Substitutions in a minibinder against Endonuclease I

The target is Endonuclease I.

Target sequence: MKVRYRSKFEENIVNEIKKKKIKYKYEEYEIDYTQPAIDRTYLPDLYFPKTNIFVELKGRLTIEDRKKHLWIQDQTDFDIRFCFMNANNKIRKGSKTKYSDWCEANNFIWCDKNIPLDWMKQ

Starting minibinder: QSLEARARALAPFLPSDTLAFLQRVLRRVRETEERAERSGGEREDVEEAAETREKARPYIRRLERRVRQ

The two are predicted to dock like this:
């Protein structure tokens, strides 16, 4: 199989190694490490004092967003809900999972396009 | 104490929209467990039912903490 180097510099270095008939591995040996935890803060888009409900307004629900909200849900008791521009969007290209499906599977309360009045005052 | 019993205890203290959502959560737990039973314990169905119940547990605990405040 022909190797595809990331740059001309890398190709040149490897060619010199080959000329010297030195054994080497290129991008074939993985080394595991653990990145240290990072403390973060989250600022919800909206807060309704009358109901004590926080609402996140989302046009896109990225993998980073999904990871973040799962961590927050696991660590807090705040009532954080989603209002989607289009809850029928898929979580990624080729997925059958809609934003609404992801919310249901992970027990997040959500709405599509318009925030229900009941969330704003009760 | 079962999740279902804990949810019944919460019901009088929850706003109607939250109670309706909790009822939907429990319905999904029940439906996935019934599907696993009907399929004779198919591995995928059993795993889905277990995951669904395990995700409902912390949600109910969060509701209990909110009501206690």
């Amino acid at each position: 199989m022909k190797v595809r180097y990331r740059s001309k510099f890398e190709e040149n270095i490897v060619n010199e190694i080959k000329k010297k008939k030195i054994k080497y591995k290129y991008e074939e040996y993985e080394i595991d490490y653990t990145q240290p935890a990072i403390d973060r803060t989250y600022l919800p888009d909206l807060y309704f004092p009358k109901t004590n409900i926080f609402v996140e307004l989302k046009g896109r629900l990225t993998i980073e967003d999904r990871k973040k909200h799962l961590w927050i849900q696991d660590q807090t008791d705040f009532d954080i809900r989603f209002c989607f521009m289009n809850a029928n969007n898929k979580i990624r290209k080729g997925s059958k999972t809609k934003y609404s499906d992801w919310c249901e599977a992970n027990n997040f309360i959500w709405c599509d396009k318009n925030i229900p009045l009941d969330w704003m005052k009760q | 104490q079962s999740l279902e019993a804990r949810a019944r205890a919460l019901a009088p203290f929850l706003p109607s929209d939250t109670l309706a959502f909790l009822q939907r959560v429990l319905r999904r737990v029940r439906e996935t467990e019934e599907r696993a039973e009907r399929s004779g314990g198919e591995r995928e169905d059993v795993e889905e039912a277990a995951e669904t119940r395990e995700k409902a547990r912390p949600y109910i605990r969060r509701l209990e903490r909110r009501v206690r405040q």

Nothing here comes from a binding measurement; every structure and every effect is predicted.

Step 1. R65E and predicted binding to the target: the direction is downward. In the starting design, which is the first template, Arg65 on binder helix 3 rests against the target's loop residue Asp77 and forms a salt bridge with it. The glutamate variant cannot be placed on the target with confidence. Reversing the charge probably turns an attraction into a repulsion between carboxylates. The template keeps Arg65.

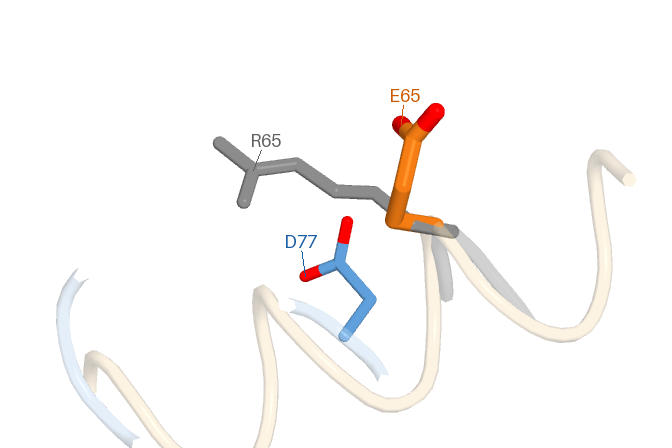
R65E beside target Asp77, with the old side chain in gray, the new one in orange and target residues in blue. Only one of the repeated predictions is pictured each time, with dashes for its possible hydrogen bonds; the text counts only contacts that most of the models share.

Step 2. Once Y59K is introduced, the design becomes a weaker binder in the prediction. Tyr59, also on binder helix 3, lies against Asn107 in a target loop. With lysine there, no reliable binding arrangement emerges. A thin, flexible, charged chain may be a poor stand-in for the broad face of an aromatic ring. Tyr59 stays.

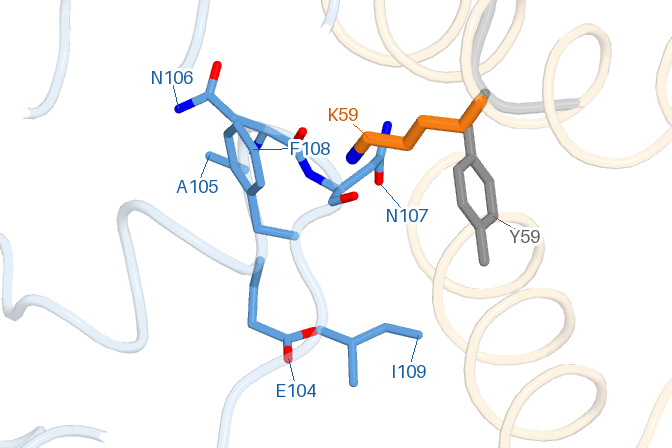
Y59K laid onto the earlier design's pose, with target residues Glu104 through Ile109.

Step 3. The R62K variant, modelled in complex with the target, is seemingly a weaker binder. Arg62 on binder helix 3 leans on Gln73 in a target helix, while the lysine variant has no dependable placement. The positive charge is preserved, so charge alone appears insufficient here; the reach or flat guanidinium group of arginine may matter. The template is unchanged.

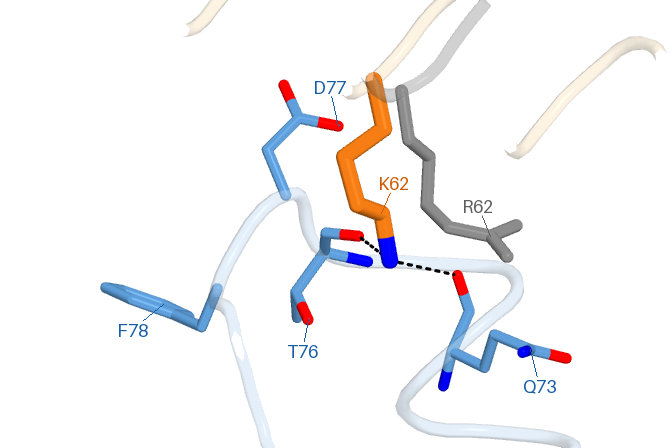
R62K with target Gln73, Thr76, Asp77 and Phe78.

Step 4. For Y59I, predicted binding moves downward. The binder gives up the tyrosine that covers target Asn107, and the position of the variant on the target becomes uncertain. Isoleucine is hydrophobic but shorter and branched near the backbone, which suggests that a nonpolar side chain is not enough to replace the ring. Tyr59 is retained.

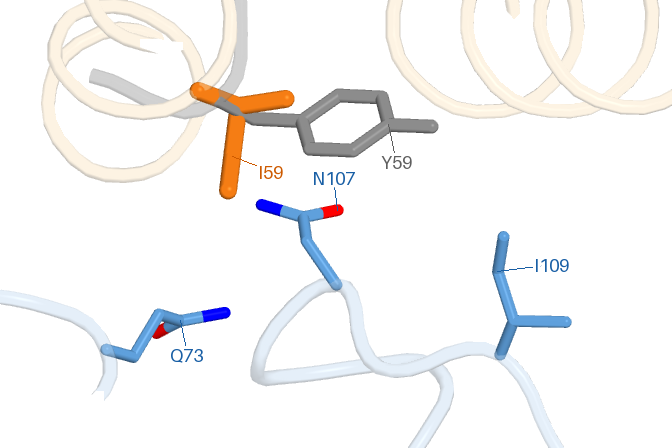
Y59I with target Gln73, Asn107 and Ile109.

Step 5. With V25S in place, the design is expected to bind more tightly. Val25 on binder helix 2 only presses against target Asn107, whereas serine forms a hydrogen bond with it. The binder's Phe21 also gains contact with target Glu104. A small hydroxyl plausibly suits the polar asparagine better than methyl groups do. V25S enters the template.

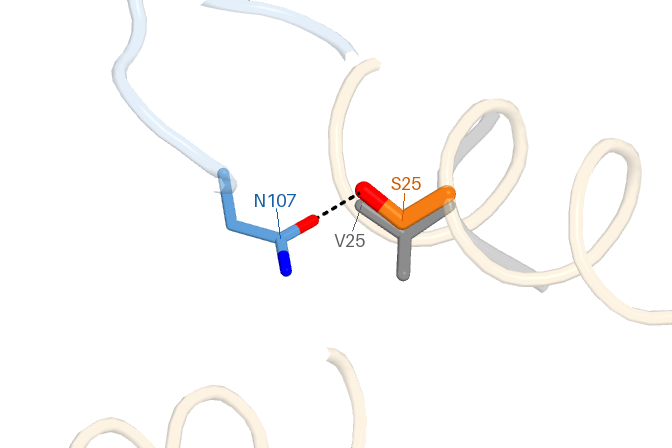
V25S next to target Asn107.

Step 6. Modelled with the target, the P15D variant appears to be a much weaker binder. Pro15, in a binder loop, has no lasting contact with the target. Aspartate forms a salt bridge with Arg81 on a target strand but also sits near the like charge of target Asp79. Meanwhile the binder's Asp17 loses its own bridge to Arg81 and gains a hydrogen bond to target Trp119. The new bridge thus replaces an existing one and may bring repulsion with it, though this hardly accounts for so large a drop. The template stays as it is.

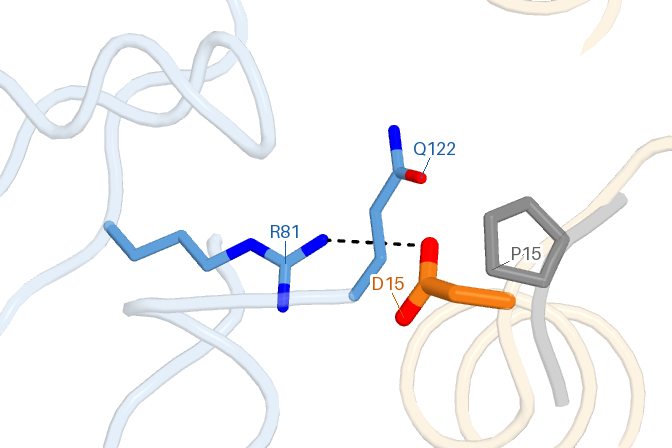
P15D with target Arg81 and Gln122.

Step 7. S25P and computed binding: the direction is sharply downward. The hydrogen bond from binder Ser25 to target Asn107 depends on a hydroxyl that proline lacks, and no trustworthy complex is obtained. Proline also has no backbone amide hydrogen, so it likely distorts helix 2 where that helix faces the target. Ser25 remains.

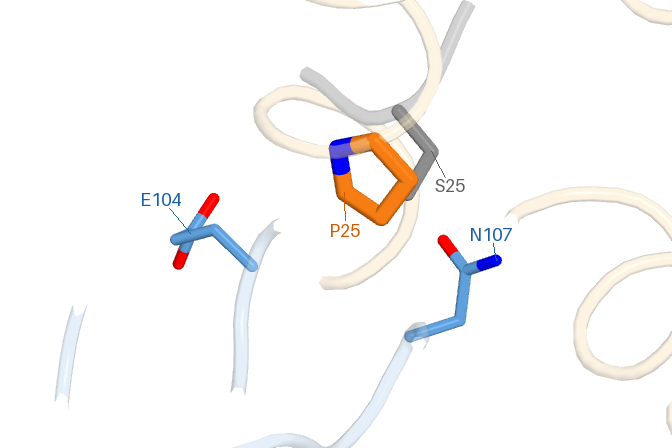
S25P laid onto the earlier design's pose, with target Glu104 and Asn107.

Step 8. Once T18D is introduced, the design becomes a far weaker binder by prediction. Thr18 on binder helix 2 forms a hydrogen bond with target Arg81. Aspartate could in principle pair with that arginine, yet the variant finds no convincing position. The neighbouring binder Asp17 already engages Arg81, and another carboxylate may be hard to accommodate there. Thr18 is kept.

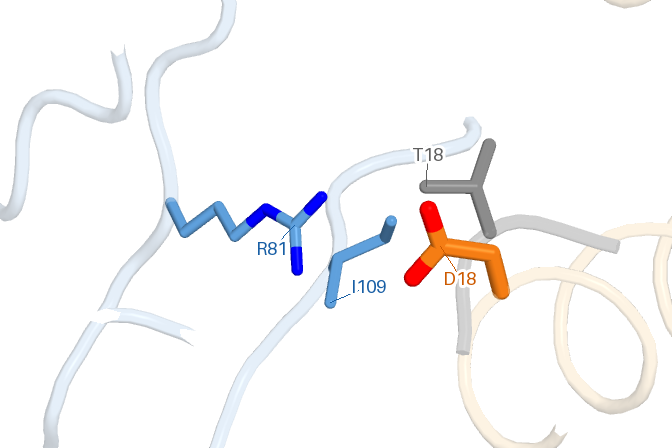
T18D with target Arg81 and Ile109.

Step 9. The F21M variant, in the modelled complex, is seemingly a stronger binder. Phe21 on binder helix 2 touches target Glu104, Asn107, Phe108 and Ile109; methionine touches just Asn107 and Ile109. The reduced contact does not itself explain the gain. Perhaps a flexible nonpolar chain settles against the target loop more comfortably than a rigid ring. F21M joins V25S in the template.

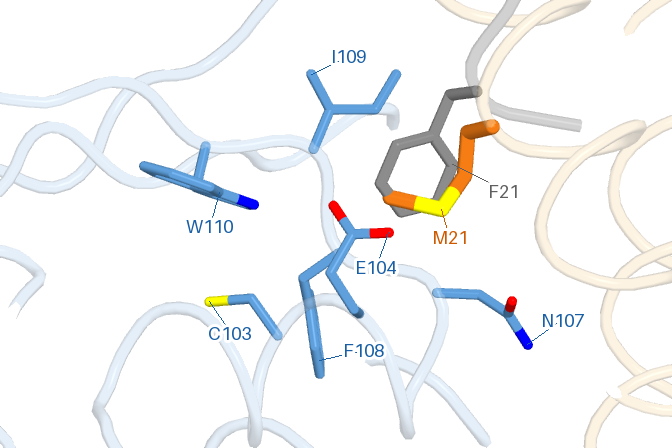
F21M with target Cys103, Glu104, Asn107, Phe108, Ile109 and Trp110.

Step 10. For Y59R, the predicted direction of binding is steeply downward. Replacing binder Tyr59, which lies on target Asn107, again leaves the complex poorly defined. Arginine has a flat end group, but it is charged and carried on a mobile chain, and it apparently cannot reproduce the fit of the ring. The template holds on to Tyr59.

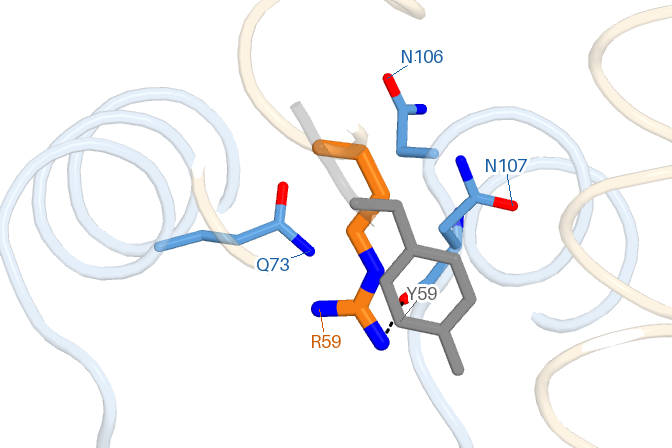
Y59R with target Gln73, Asn106 and Asn107.

Step 11. Once R62A is made, the design is predicted to bind more weakly. Binder Arg62 reaches target Gln73, whereas alanine touches target Asp77 instead, and binder Lys55 gains packing against target Asn106. These additions seemingly fail to make up for losing Gln73. Together with the lysine result, this suggests that position 62 needs both reach and a suitable shape. Arg62 stays.

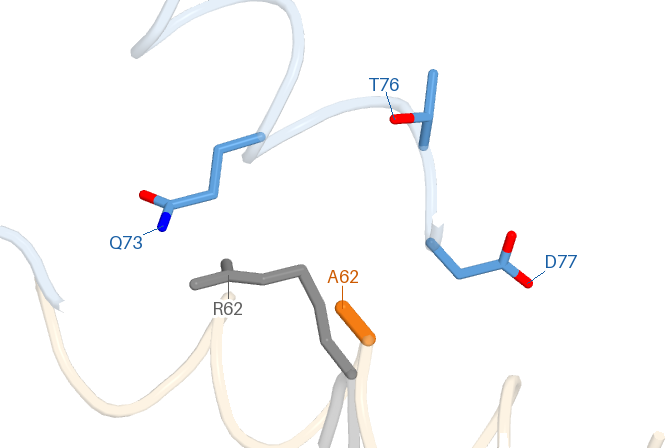
R62A with target Gln73, Thr76 and Asp77.

Step 12. The A56Y variant, modelled against the target, looks like a far weaker binder. Ala56 on binder helix 3 only grazes target Asn107, and with tyrosine the binder has no secure placement. The binder's Ser25, Arg28, Lys55 and Tyr59 already surround that asparagine, so there is probably no room for another large side chain. Ala56 is left in the template.

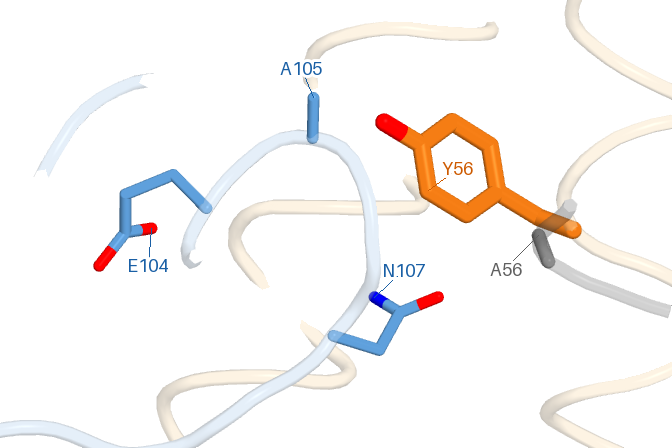
A56Y with target Glu104, Ala105 and Asn107.

Step 13. R28N and expected binding: the direction is strongly downward. Arg28 on binder helix 2 forms a salt bridge with target Glu104 and hydrogen bonds to the Glu104 backbone and to Asn107. Asparagine maintains no contact with the target. It is polar, but presumably too short to span the gap, and it has no charge to offer the glutamate. Arg28 is retained.

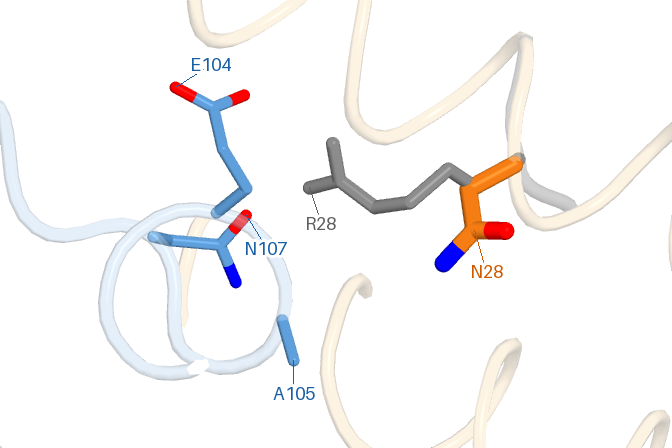
R28N with target Glu104, Ala105 and Asn107.

Step 14. Once P15D is introduced into the present template, the design becomes a tighter binder in the prediction. As in step 6, aspartate replaces a binder proline with no steady contact, bridges to target Arg81 and lies close to target Asp79, while binder Asp17 loses its Arg81 bridge. This time Asp17 gains no bond to target Trp119. The two templates differ only by F21M, so the effect may depend on that nearby residue or reflect variability in the prediction; the contacts do not explain the reversal. P15D is carried forward.

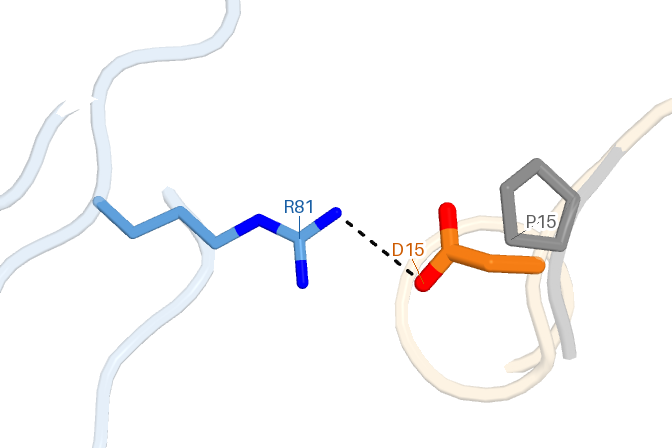
P15D beside target Arg81.

Step 15. The R62H variant, modelled in the complex, is seemingly about equal to the template as a binder. Histidine preserves the packing of binder Arg62 on target Gln73, adds packing on Asp77, and forms hydrogen bonds to the target backbone at Gln73, Thr76 and Phe78. Elsewhere, binder Asp17 regains target Arg81, binder Arg61 pairs with target Asp74, and binder Lys55 trades its hydrogen bond to target Asn106 for packing. Binder Arg24 loses packing on target Glu104, and binder Arg65 loses its bridge to target Asp77. Gains and losses appear to cancel. Histidine shares with arginine a flat, hydrogen-bonding group, which lysine and alanine lack. The template keeps Arg62.

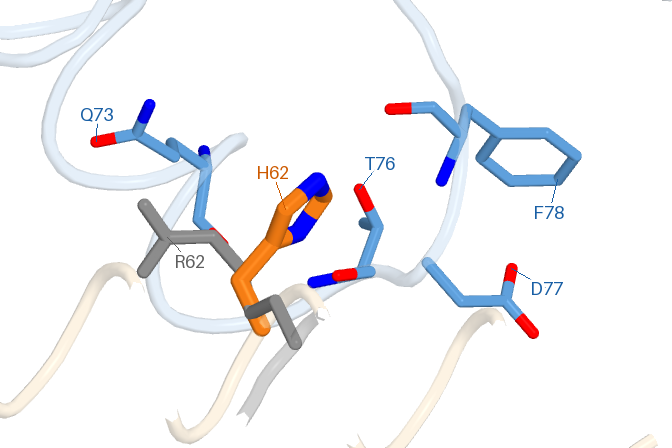
R62H with target Gln73, Thr76, Asp77 and Phe78.

Step 16. For Y59V, computed binding heads far downward. Valine still touches target Asn107, as tyrosine does. However, binder Lys55 loses its hydrogen bond to target Asn106 and its backbone hydrogen bond to Asn107, and binder Met21 loses a contact with target Glu104 that it makes in the current template. The ring may therefore help seat the surrounding interface, which would fit the decline with lysine, isoleucine and arginine as well. Tyr59 remains.

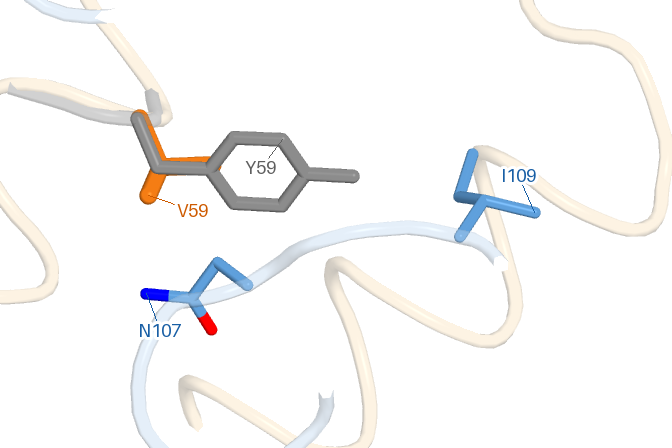
Y59V with target Asn107 and Ile109.

Step 17. With E31D introduced, the design is predicted to be neither a noticeably tighter nor a weaker binder. Position 31 on binder helix 2 has no persistent contact with the target as either glutamate or aspartate. Shortening such a side chain while preserving its charge plausibly leaves the interface undisturbed. The template keeps Glu31.

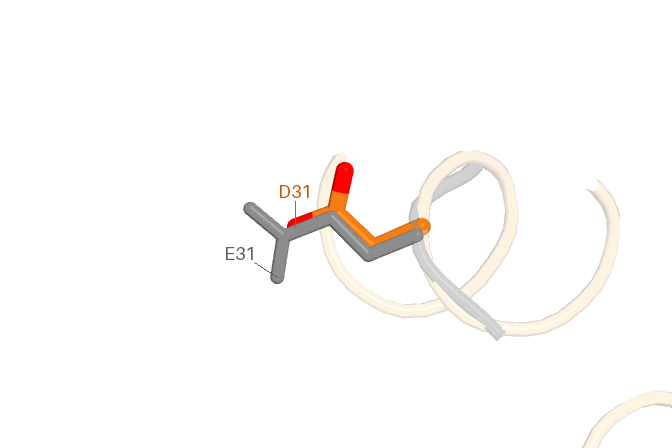
E31D, with no target residue near enough to be drawn.

Step 18. The P58A variant, modelled in complex with the target, is seemingly a stronger binder. Neither proline nor alanine at this position on binder helix 3 contacts the target steadily, so contacts do not account for the gain. Alanine favors helices and restores a backbone amide hydrogen, which may steady the segment carrying binder Lys55, Tyr59 and Arg62. P58A enters the template.

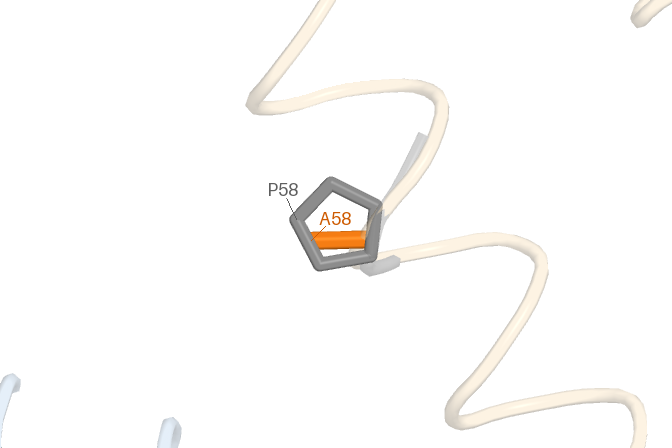
P58A, with no target residue within drawing range.

The best design overall combines P15D, F21M, V25S and P58A. It is predicted to bind far better than the starting design, and its interface is modelled with confidence.

Final sequence: QSLEARARALAPFLDSDTLAMLQRSLRRVRETEERAERSGGEREDVEEAAETREKARAYIRRLERRVRQ

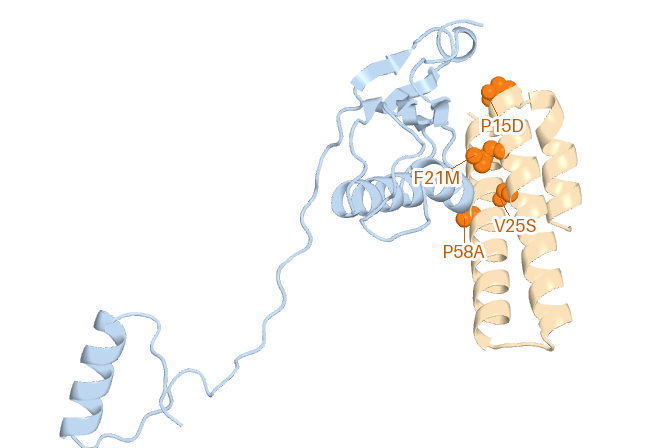
The whole final complex, with the target in pale blue, the binder in pale orange and the side chains that differ from the start as orange spheres.

The predictions favor a binder that closely surrounds the target's Asn107. They call for a small hydroxyl at binder position 25, tyrosine at 59, and a flexible nonpolar methionine at 21 that also reaches target Ile109. Binder Lys55 adds hydrogen bonds to target Asn106 and Asn107, and position 56 does better small.

Around this center, the models favor long, positive side chains facing the target's acidic residues: binder Arg24 and Arg28 toward Glu104, Arg65 toward Asp77, and Arg66 toward Asp79. Of these, only Arg28 and Arg65 are tested by substitution. Binder position 62 suits a flat, polar group, arginine or histidine, against target Gln73. In the final model, target Arg81 is met by the binder's Thr18, Asp17 and Asp15, with Asp17 also bonding to target Trp119, although Asp15 helps in only one of the two templates tried.

The predictions argue against proline at binder positions 25 and 58, both within helices, and against a negative charge at 18 or 65, bulk at 56, a short neutral residue at 28, lysine or alanine at 62, and loss of the aromatic ring at 59.